The binder covers a surface formed mostly by β-strands on a Lactobacillus protein annotated as containing a putative pyridoxamine 5'-phosphate oxidase domain. Small and nonpolar side chains make up much of this surface, with loops and charged residues around it. All structures and binding effects described here come from computation and would have to be confirmed by experiment.

Target sequence: MRFLNDDSTNNDFLDFVTDDIHNAVVSTVDKYDHPYAQVCDMLYHTDGKLYLMTKEGNELFNCIKRAPELVITASKGDGTMGSVGIALKGKAYIVDHKYQSEIFATNPYLNQIYASHLEEAKEYMHTIEVQLESGSIYDIRLNPIYQRKFQF

Starting binder, a helical minibinder of 72 residues: GPDDRLTPEEQIDAFRTSQVAQAAAALIYVLRKRGVDVTPGLYERIVDVALRAFGAPPDRRDAVLELLRRLS

Predicted complex (target, then binder):
């Protein structure tokens, strides 16, 4: 995992988010106004926007279709001083198959997961576009502990 | 500063607690943006969802609740 500092750009932060952290918890609200959280991969970014995927008709898809407010949180490391946390706030939208080619190209493990059903899977998988508002990092790999906020 | 007084073990524990509390605060934020009234009973459900999402041990529950109440 790379280190960030005060010279890091928003693009550097999003590279860290997609490439080094990758796996996160998405927090949203279901149709009953109950809290809902799900694990999701942070797959791609461009133009200050973050992209995930979800299958048509599953709970995350339905939550986002109903309302766009979304928070993404993750921690990664060994659970000791080798750990880092991030958070992202923004609004999420289902955008059909936008950037699906780039997502699969930069995440080749997706081809292995779907294998013989790849083209069928791509049809039902939708791209989530997250229009980011803010982000943060809390990095205990550094002494002193590194904390920073990013505005989008 | 305050971080100069913490042992490495205490720093790790504070980090883990703050990450779960951050996820709980994220859920409160989204609920409030949806117009949901966040009652005391909902705080416990929110923290339980956050603990499960991070795979965090349940013995952090009270520390997370305390931190969340101070932040809210």
């Amino acid at each position: 995992m790379r280190f960030l500092n005060d010279d890091s750009t928003n693009n550097d932060f999003l590279d860290f988010v997609t490439d080094d952290i990758h796996n996160a918890v998405v927090s949203t609200v279901d149709k009953y106004d109950h809290p809902y959280a799900q694990v999701c991969d942070m797959l791609y970014h461009t133009d200050g926007k973050l992209y995930l995927m979800t299958k048509e008709g599953n709970e995350l898809f339905n939550c986002i279709k109903r309302a766009p407010e979304l928070v993404i949180t993750a921690s990664k490391g060994d659970g000791t001083m080798g750990s880092v946390g991030i958070a992202l706030k923004g609004k999420a939208y289902i955008v059909d198959h936008k950037y699906q080619s780039e997502i699969f190209a930069t995440n080749p493990y997706l081809n292995q997961i779907y294998a013989s059903h790849l083209e069928e899977a791509k049809e039902y998988m939708h791209t989530i576009e997250v229009q980011l508002e803010s982000g943060s990092i809390y990095d205990i790999r550094l002494n002193p502990i590194y904390q920073r906020k990013f505005q989008f | 500063g305050p971080d100069d007084r913490l042992t490495p073990e205490e720093q790790i524990d504070a980090f883990r607690t703050s990450q779960v509390a951050q996820a709980a605060a994220a859920l409160i934020y989204v609920l409030r943006k949806r117009g949901v009234d966040v009652t005391p009973g909902l705080y416990e459900r929110i923290v339980d969802v956050a603990l499960r999402a991070f795979g965090a041990p349940p013995d952090r529950r009270d520390a997370v609740l305390e931190l969340l109440r101070r932040l809210s």

Initially, binder helix 1 lies against target G79–M81 and nearby strands, helix 2 crosses target S27–V29 and E69–S75, and helix 3 meets target P35 and V25. Each design mutates the parent, meaning the best binder so far, and replaces it only if predicted to be better.

## Design 1

V36F with F54Y is predicted to be harmful. In the parent, binder V36 sits in a loop against target D33, and F54 of helix 3 rests on target T73 and A74. Both side chains grow and may crowd these sites, but the mutant has no reliable placement in which to check this.

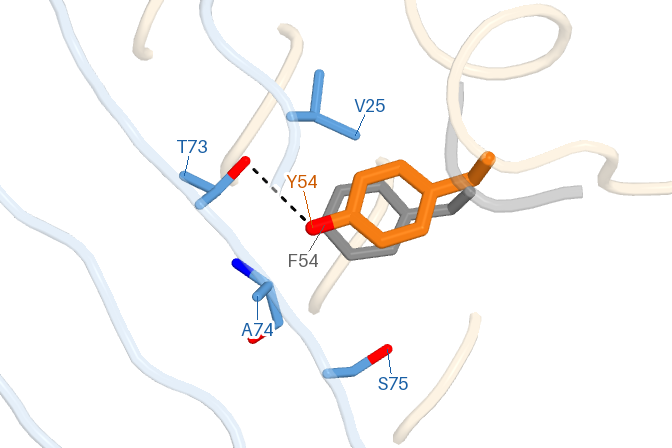
F54Y near target V25 and T73–S75, with the old side chain gray, the new one orange and target residues blue. Here and below, any dashes link polar atoms that lie close in one sampled model; the text counts only contacts that most of the models share.

## Design 2

Together, S18V, Q19I, V30I and V49R are predicted to be harmful, and the binding mode becomes uncertain. Binder V30 nestles among target T28, V29, E69 and L70, where an extra carbon may not fit. However, the polar Q19 beside target S75 also changes, as do the peripheral S18 and V49.

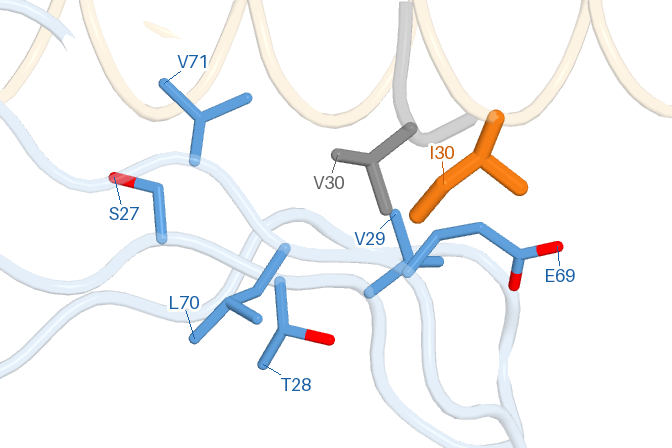
V30I with target S27–V29 and E69–V71.

## Design 3

The pair I12L and R16L is predicted to be harmful. In helix 1, binder I12 contacts target T80 and M81, while R16 hydrogen-bonds to the backbone of target G79. Leucine's side chain cannot make that bond, which may contribute, although no dependable complex emerges.

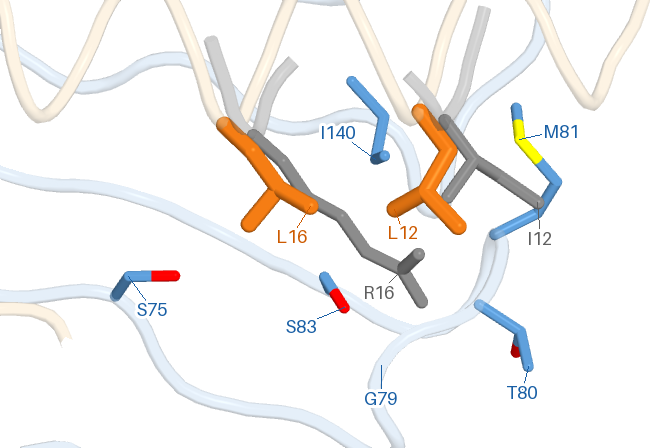
I12L and R16L near target G79–M81, S83 and I140.

## Design 4

A23T with L42M is predicted to be helpful, and this design becomes the parent. Binder A23 in helix 2 only grazes the target, whereas threonine supplies a hydroxyl that hydrogen-bonds to target T73. In helix 3, M42 gives up leucine's contact with target P35, and F54 leaves target T73 and A74. The new bond is a plausible source of the gain, though it is not tested alone.

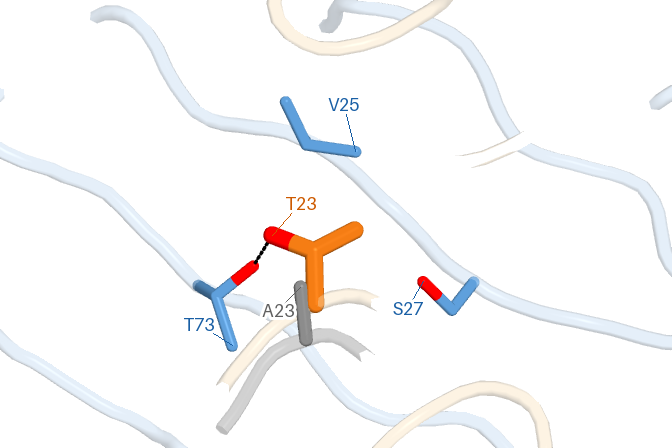
A23T beside target V25, S27 and T73.

## Design 5

On its own, L31Y is predicted to be harmful. Leucine in helix 2 contacts target V29 and P35; tyrosine keeps V29 but trades P35 for target D33, hydrogen-bonding to its backbone. Binder Q19, Y29 and V30 lose contacts while others form, suggesting that the ring disturbs the seating of the helix.

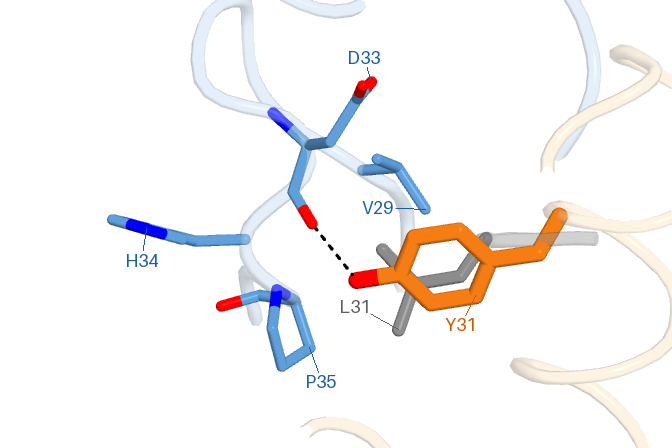
L31Y with target V29 and D33–P35.

## Design 6

L27F and K33H together are predicted to be very harmful, leaving no credible docked structure. Binder L27 fits against target S27 and P35, where a rigid ring may be too large. Histidine also shortens binder K33 and largely removes its positive charge beside target E69.

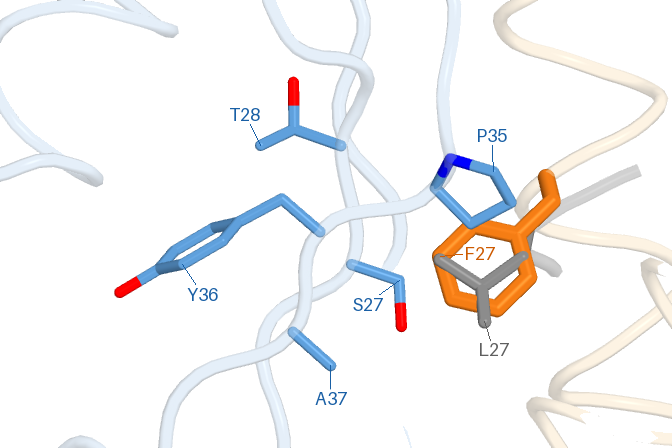
L27F with target S27, T28 and P35–A37.

## Design 7

Combining D3Q with V30W is predicted to be strongly harmful, and the binder's position is unresolved. Binder D3 has no persistent target contact, whereas V30 is enclosed by target S27–V29, E69 and L70. Tryptophan's bulk is therefore the likelier cause.

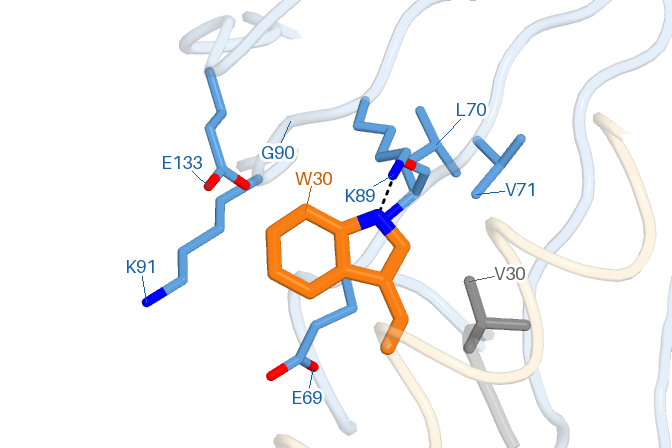
V30W near target E69–V71, K89–K91 and E133.

## Design 8

The set Q19N, R45T, V49F and F54Y is predicted to be very harmful. In the parent, binder Q19 meets target S75, R45 hydrogen-bonds to target H34, V49 lies on target P35 and Y36, and F54 is marginal. Shortening R45 or enlarging V49 could unseat helix 3, but without a trustworthy complex the cause remains open.

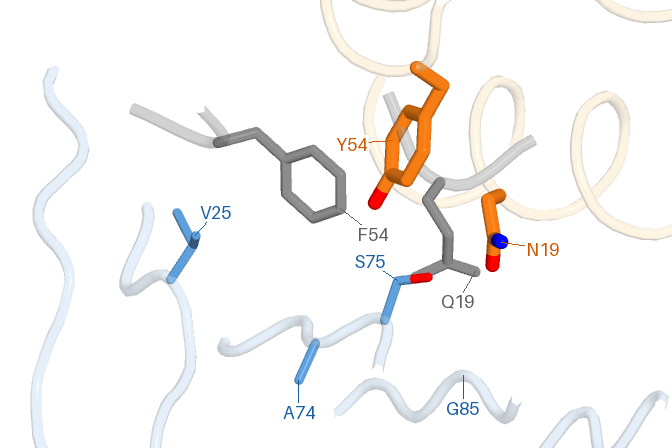
Q19N and F54Y near target V25, A74, S75 and G85.

## Design 9

D3N, L27I, R45K and A53E are jointly predicted to be severely harmful, with no well-defined binding mode. The mutations alter branching against target S27 and P35 (L27I), replace the group bonded to target H34 (R45K), and put a charge beside nonpolar target A37 (A53E). Any of these could matter, while D3N lies outside the interface.

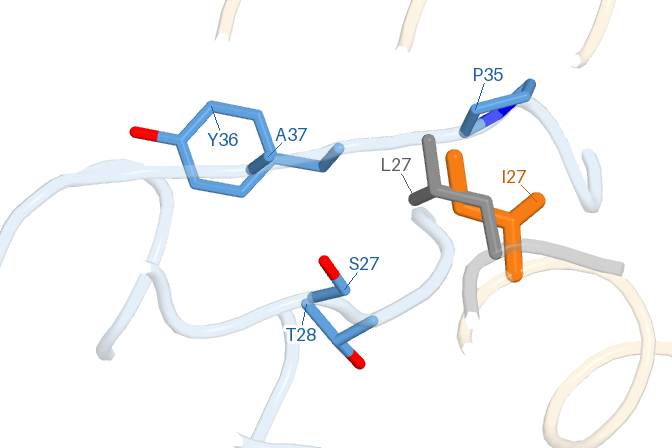
L27I with target S27, T28 and P35–A37.

## Design 10

Q11V, I12H, T23F and V30H are predicted to be highly harmful as a group, and docking is again uncertain. Binder Q11 and I12 lie near target G79 and T80. The helix 2 mutations seem more disruptive, since F23 cannot hydrogen-bond to target T73 and H30 brings a polar ring into valine's close-fitting site.

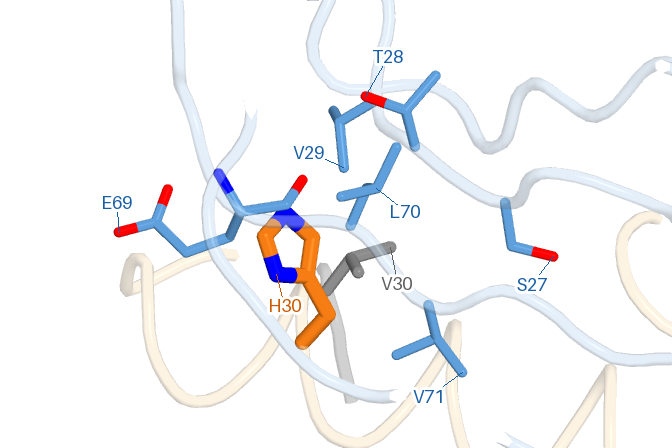
V30H, superposed on the parent's pose, with target S27–V29 and E69–V71.

## Design 11

The single mutation Q19K is predicted to be helpful and is carried forward. At the start of helix 2, lysine lies against target S75 just as glutamine does, while binder K33 loses contact with target E69. These contacts do not explain the gain.

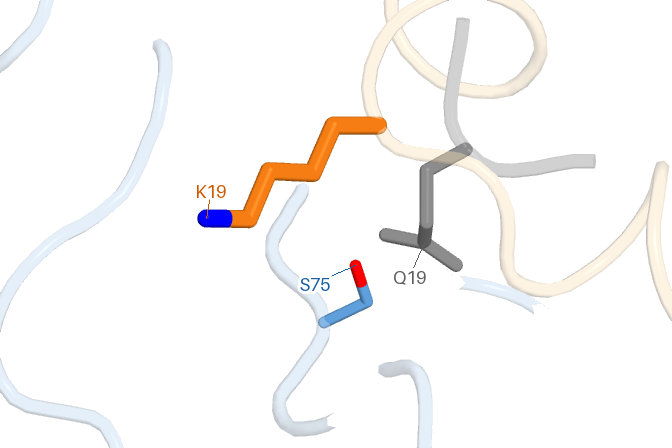
Q19K beside target S75, with the old binder superposed on the new pose.

## Design 12

A26V, L27E, L31F and V49F in combination are predicted to be very harmful; the model cannot place the binder with confidence. Binder L27 contacts target S27 and P35–A37, where burying glutamate's charge would probably be costly. The other mutations add bulk against target V71 (A26V), V29 (L31F) and Y36 (V49F).

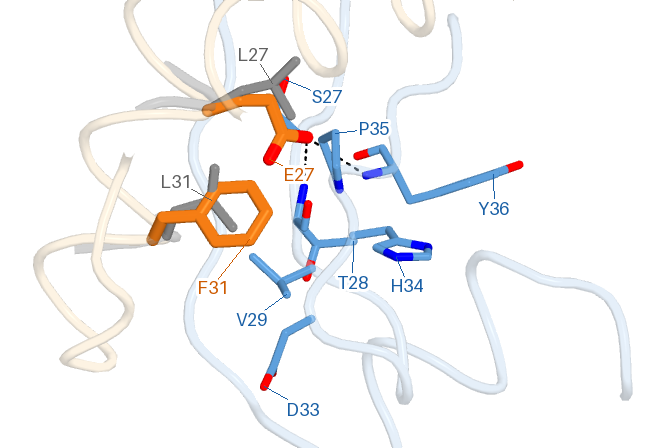
L27E and L31F with target S27–V29 and D33–Y36.

## Design 13

L31F alone is predicted to be harmful. Phenylalanine keeps leucine's contacts with target V29 and P35 and adds target D33 and H34, while binder K33 forms a salt bridge with target E133. Binder T23, L27 and V30, however, lose contact with target V25, Y36 and S27, respectively. In this parent, the ring may gain its contacts at the expense of the rest of helix 2.

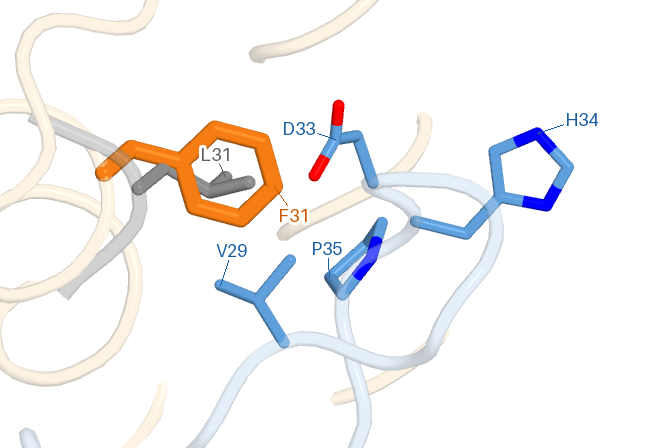
L31F with target V29 and D33–P35.

## Design 14

V49T with A53V is predicted to be helpful, giving a new parent. In helix 3, threonine preserves valine's shape and its contacts with target P35 and Y36. V53 keeps target A37 and also reaches target V25, plausibly filling nonpolar space. Binder R34 gains a salt bridge with target E69. The helix 2 losses seen in design 13 recur, so they alone cannot explain that result.

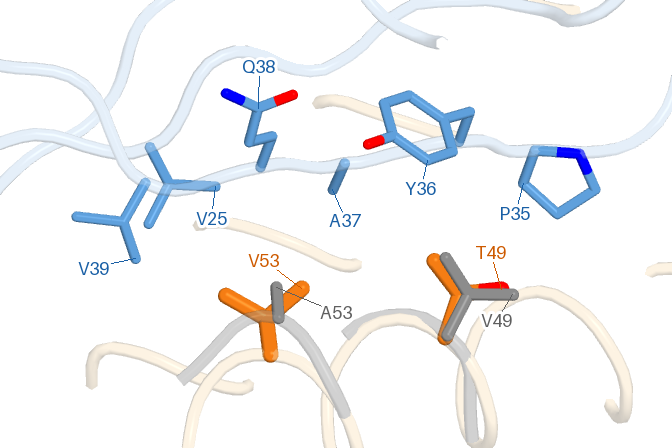
A53V and V49T with target V25 and P35–V39.

## Design 15

D13Y is predicted to be harmless but no improvement, so it is not kept. Aspartate in helix 1 hydrogen-bonds to target Y138 and touches target I145, whereas tyrosine rests on target I140. The new nonpolar contact may offset the lost bond.

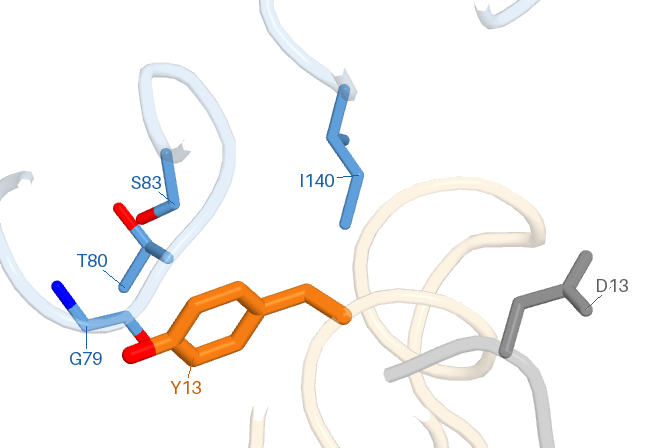
D13Y near target G79, T80, S83 and I140, with the old binder superposed on the new pose.

## Design 16

R16Q, L27M, I46M and F54L are together predicted to be strongly harmful. Binder M27 and M46 both retain target P35, but M27 loses target S27, L54 slips from target V25, and position 16 remains marginal. The binder shifts, breaking hydrogen bonds from its D13 and T17 to target Y138 and S75. Flexible methionines may hold the orientation less well than the branched originals.

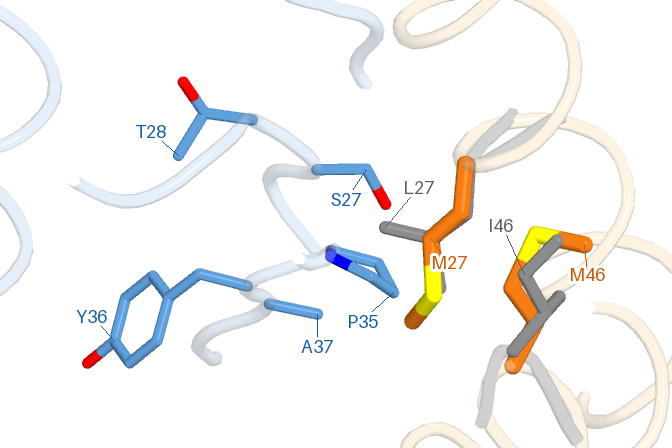
L27M and I46M with target S27, T28 and P35–A37.

## Design 17

I12G, L31F, V36I and R69K are predicted to be harmless overall, and the parent stays. Binder positions 12 and 69 make no lasting target contact before or after. F31 extends from target V29 to D33–P35, and I36 keeps valine's contact with target D33. Gains around binder V30 may balance the hydrogen bonds lost by binder D13 and T17.

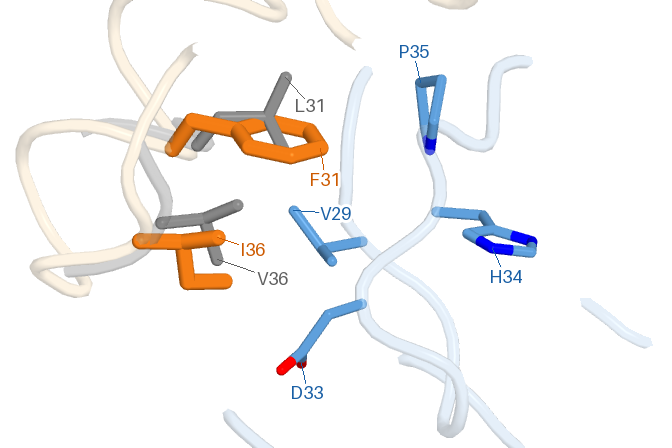
L31F and V36I with target V29 and D33–P35.

## Design 18

The combination Q22M, L31F, V36I and F54N is predicted to be helpful and becomes the parent. In helix 2, binder Q22 hydrogen-bonds to target S75 and the backbone of target A74 and I86; methionine instead lies across target T73, G85 and I86. F31 covers target V29, H34 and P35, I36 stays on target D33, and N54 largely withdraws from target V25. Nonpolar packing at position 22 may outweigh the lost bonds, but no design isolates it.

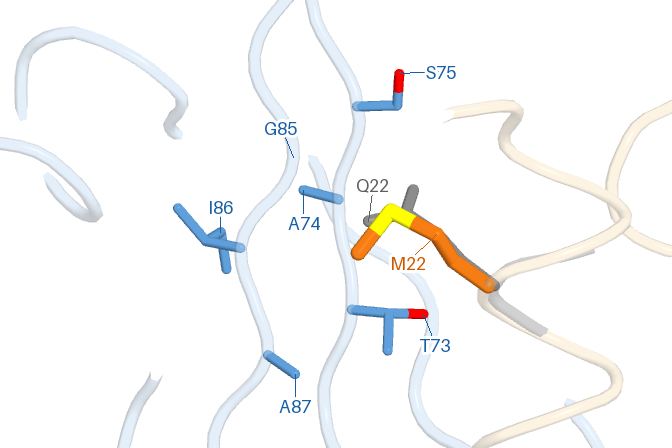
Q22M with target T73–S75 and G85–A87.

## Design 19

D13Y, A26I, R45L and V53N are collectively predicted to be very harmful, and no convincing complex forms. D13Y is tolerated in design 15, which points toward the others. A26I may crowd target V71, R45L removes a long, charged side chain from target H34 and P35, and V53N puts an amide against nonpolar target V25 and A37.

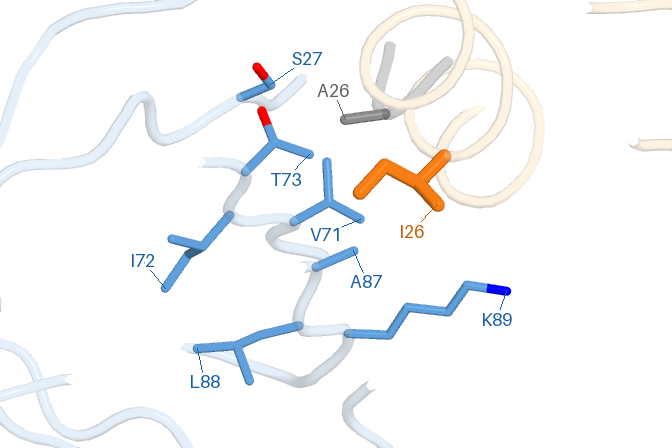
A26I near target S27, V71–T73 and A87–K89.

## What the predictions favor

Design 18 is the best overall, with a confidently modelled interface and a large predicted improvement over the start. It carries Q19K, Q22M, A23T, L31F, V36I, L42M, V49T, A53V and F54N.

Final binder: GPDDRLTPEEQIDAFRTSKVAMTAAALIYVFRKRGIDVTPGMYERIVDTALRVNGAPPDRRDAVLELLRRLS

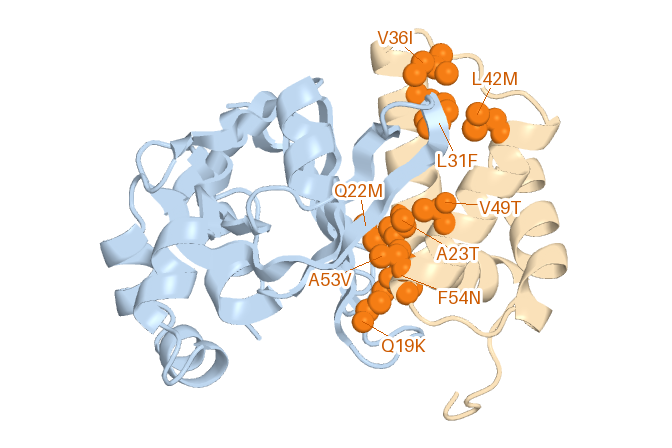
The final complex, with the target pale blue, the binder pale orange and side chains that differ from the start as orange spheres.

The predictions favor a compact, nonpolar face on binder helix 2: A26 on target V71, L27 between target S27 and P35, and V30 among target T28, V29, L70 and V71. Every design altering these positions fares worse, although each carries other mutations too. Nearby, methionine at binder position 22 appears to suit the strand surface, and lysine is preferred to glutamine at 19. Threonine at 23 is retained, though its bond to target T73 is not evident in the final model.

On binder helix 3, the predictions favor keeping R45 and I46 against target P35, with small, branched residues at 49 and 53. Polar contacts border this core, from binder K33 and R34 to target E133 and E69, and from binder D13 and T17 to target Y138 and S75, though position 13 also accepts tyrosine.

The mutations to avoid appear to be added bulk at binder positions 26, 27 and 30, large side chains at 49, and charge at 27 or 53. A ring at 31 depends on context: it is predicted to be harmful alone, yet phenylalanine is accommodated in a later parent alongside V36I and other mutations.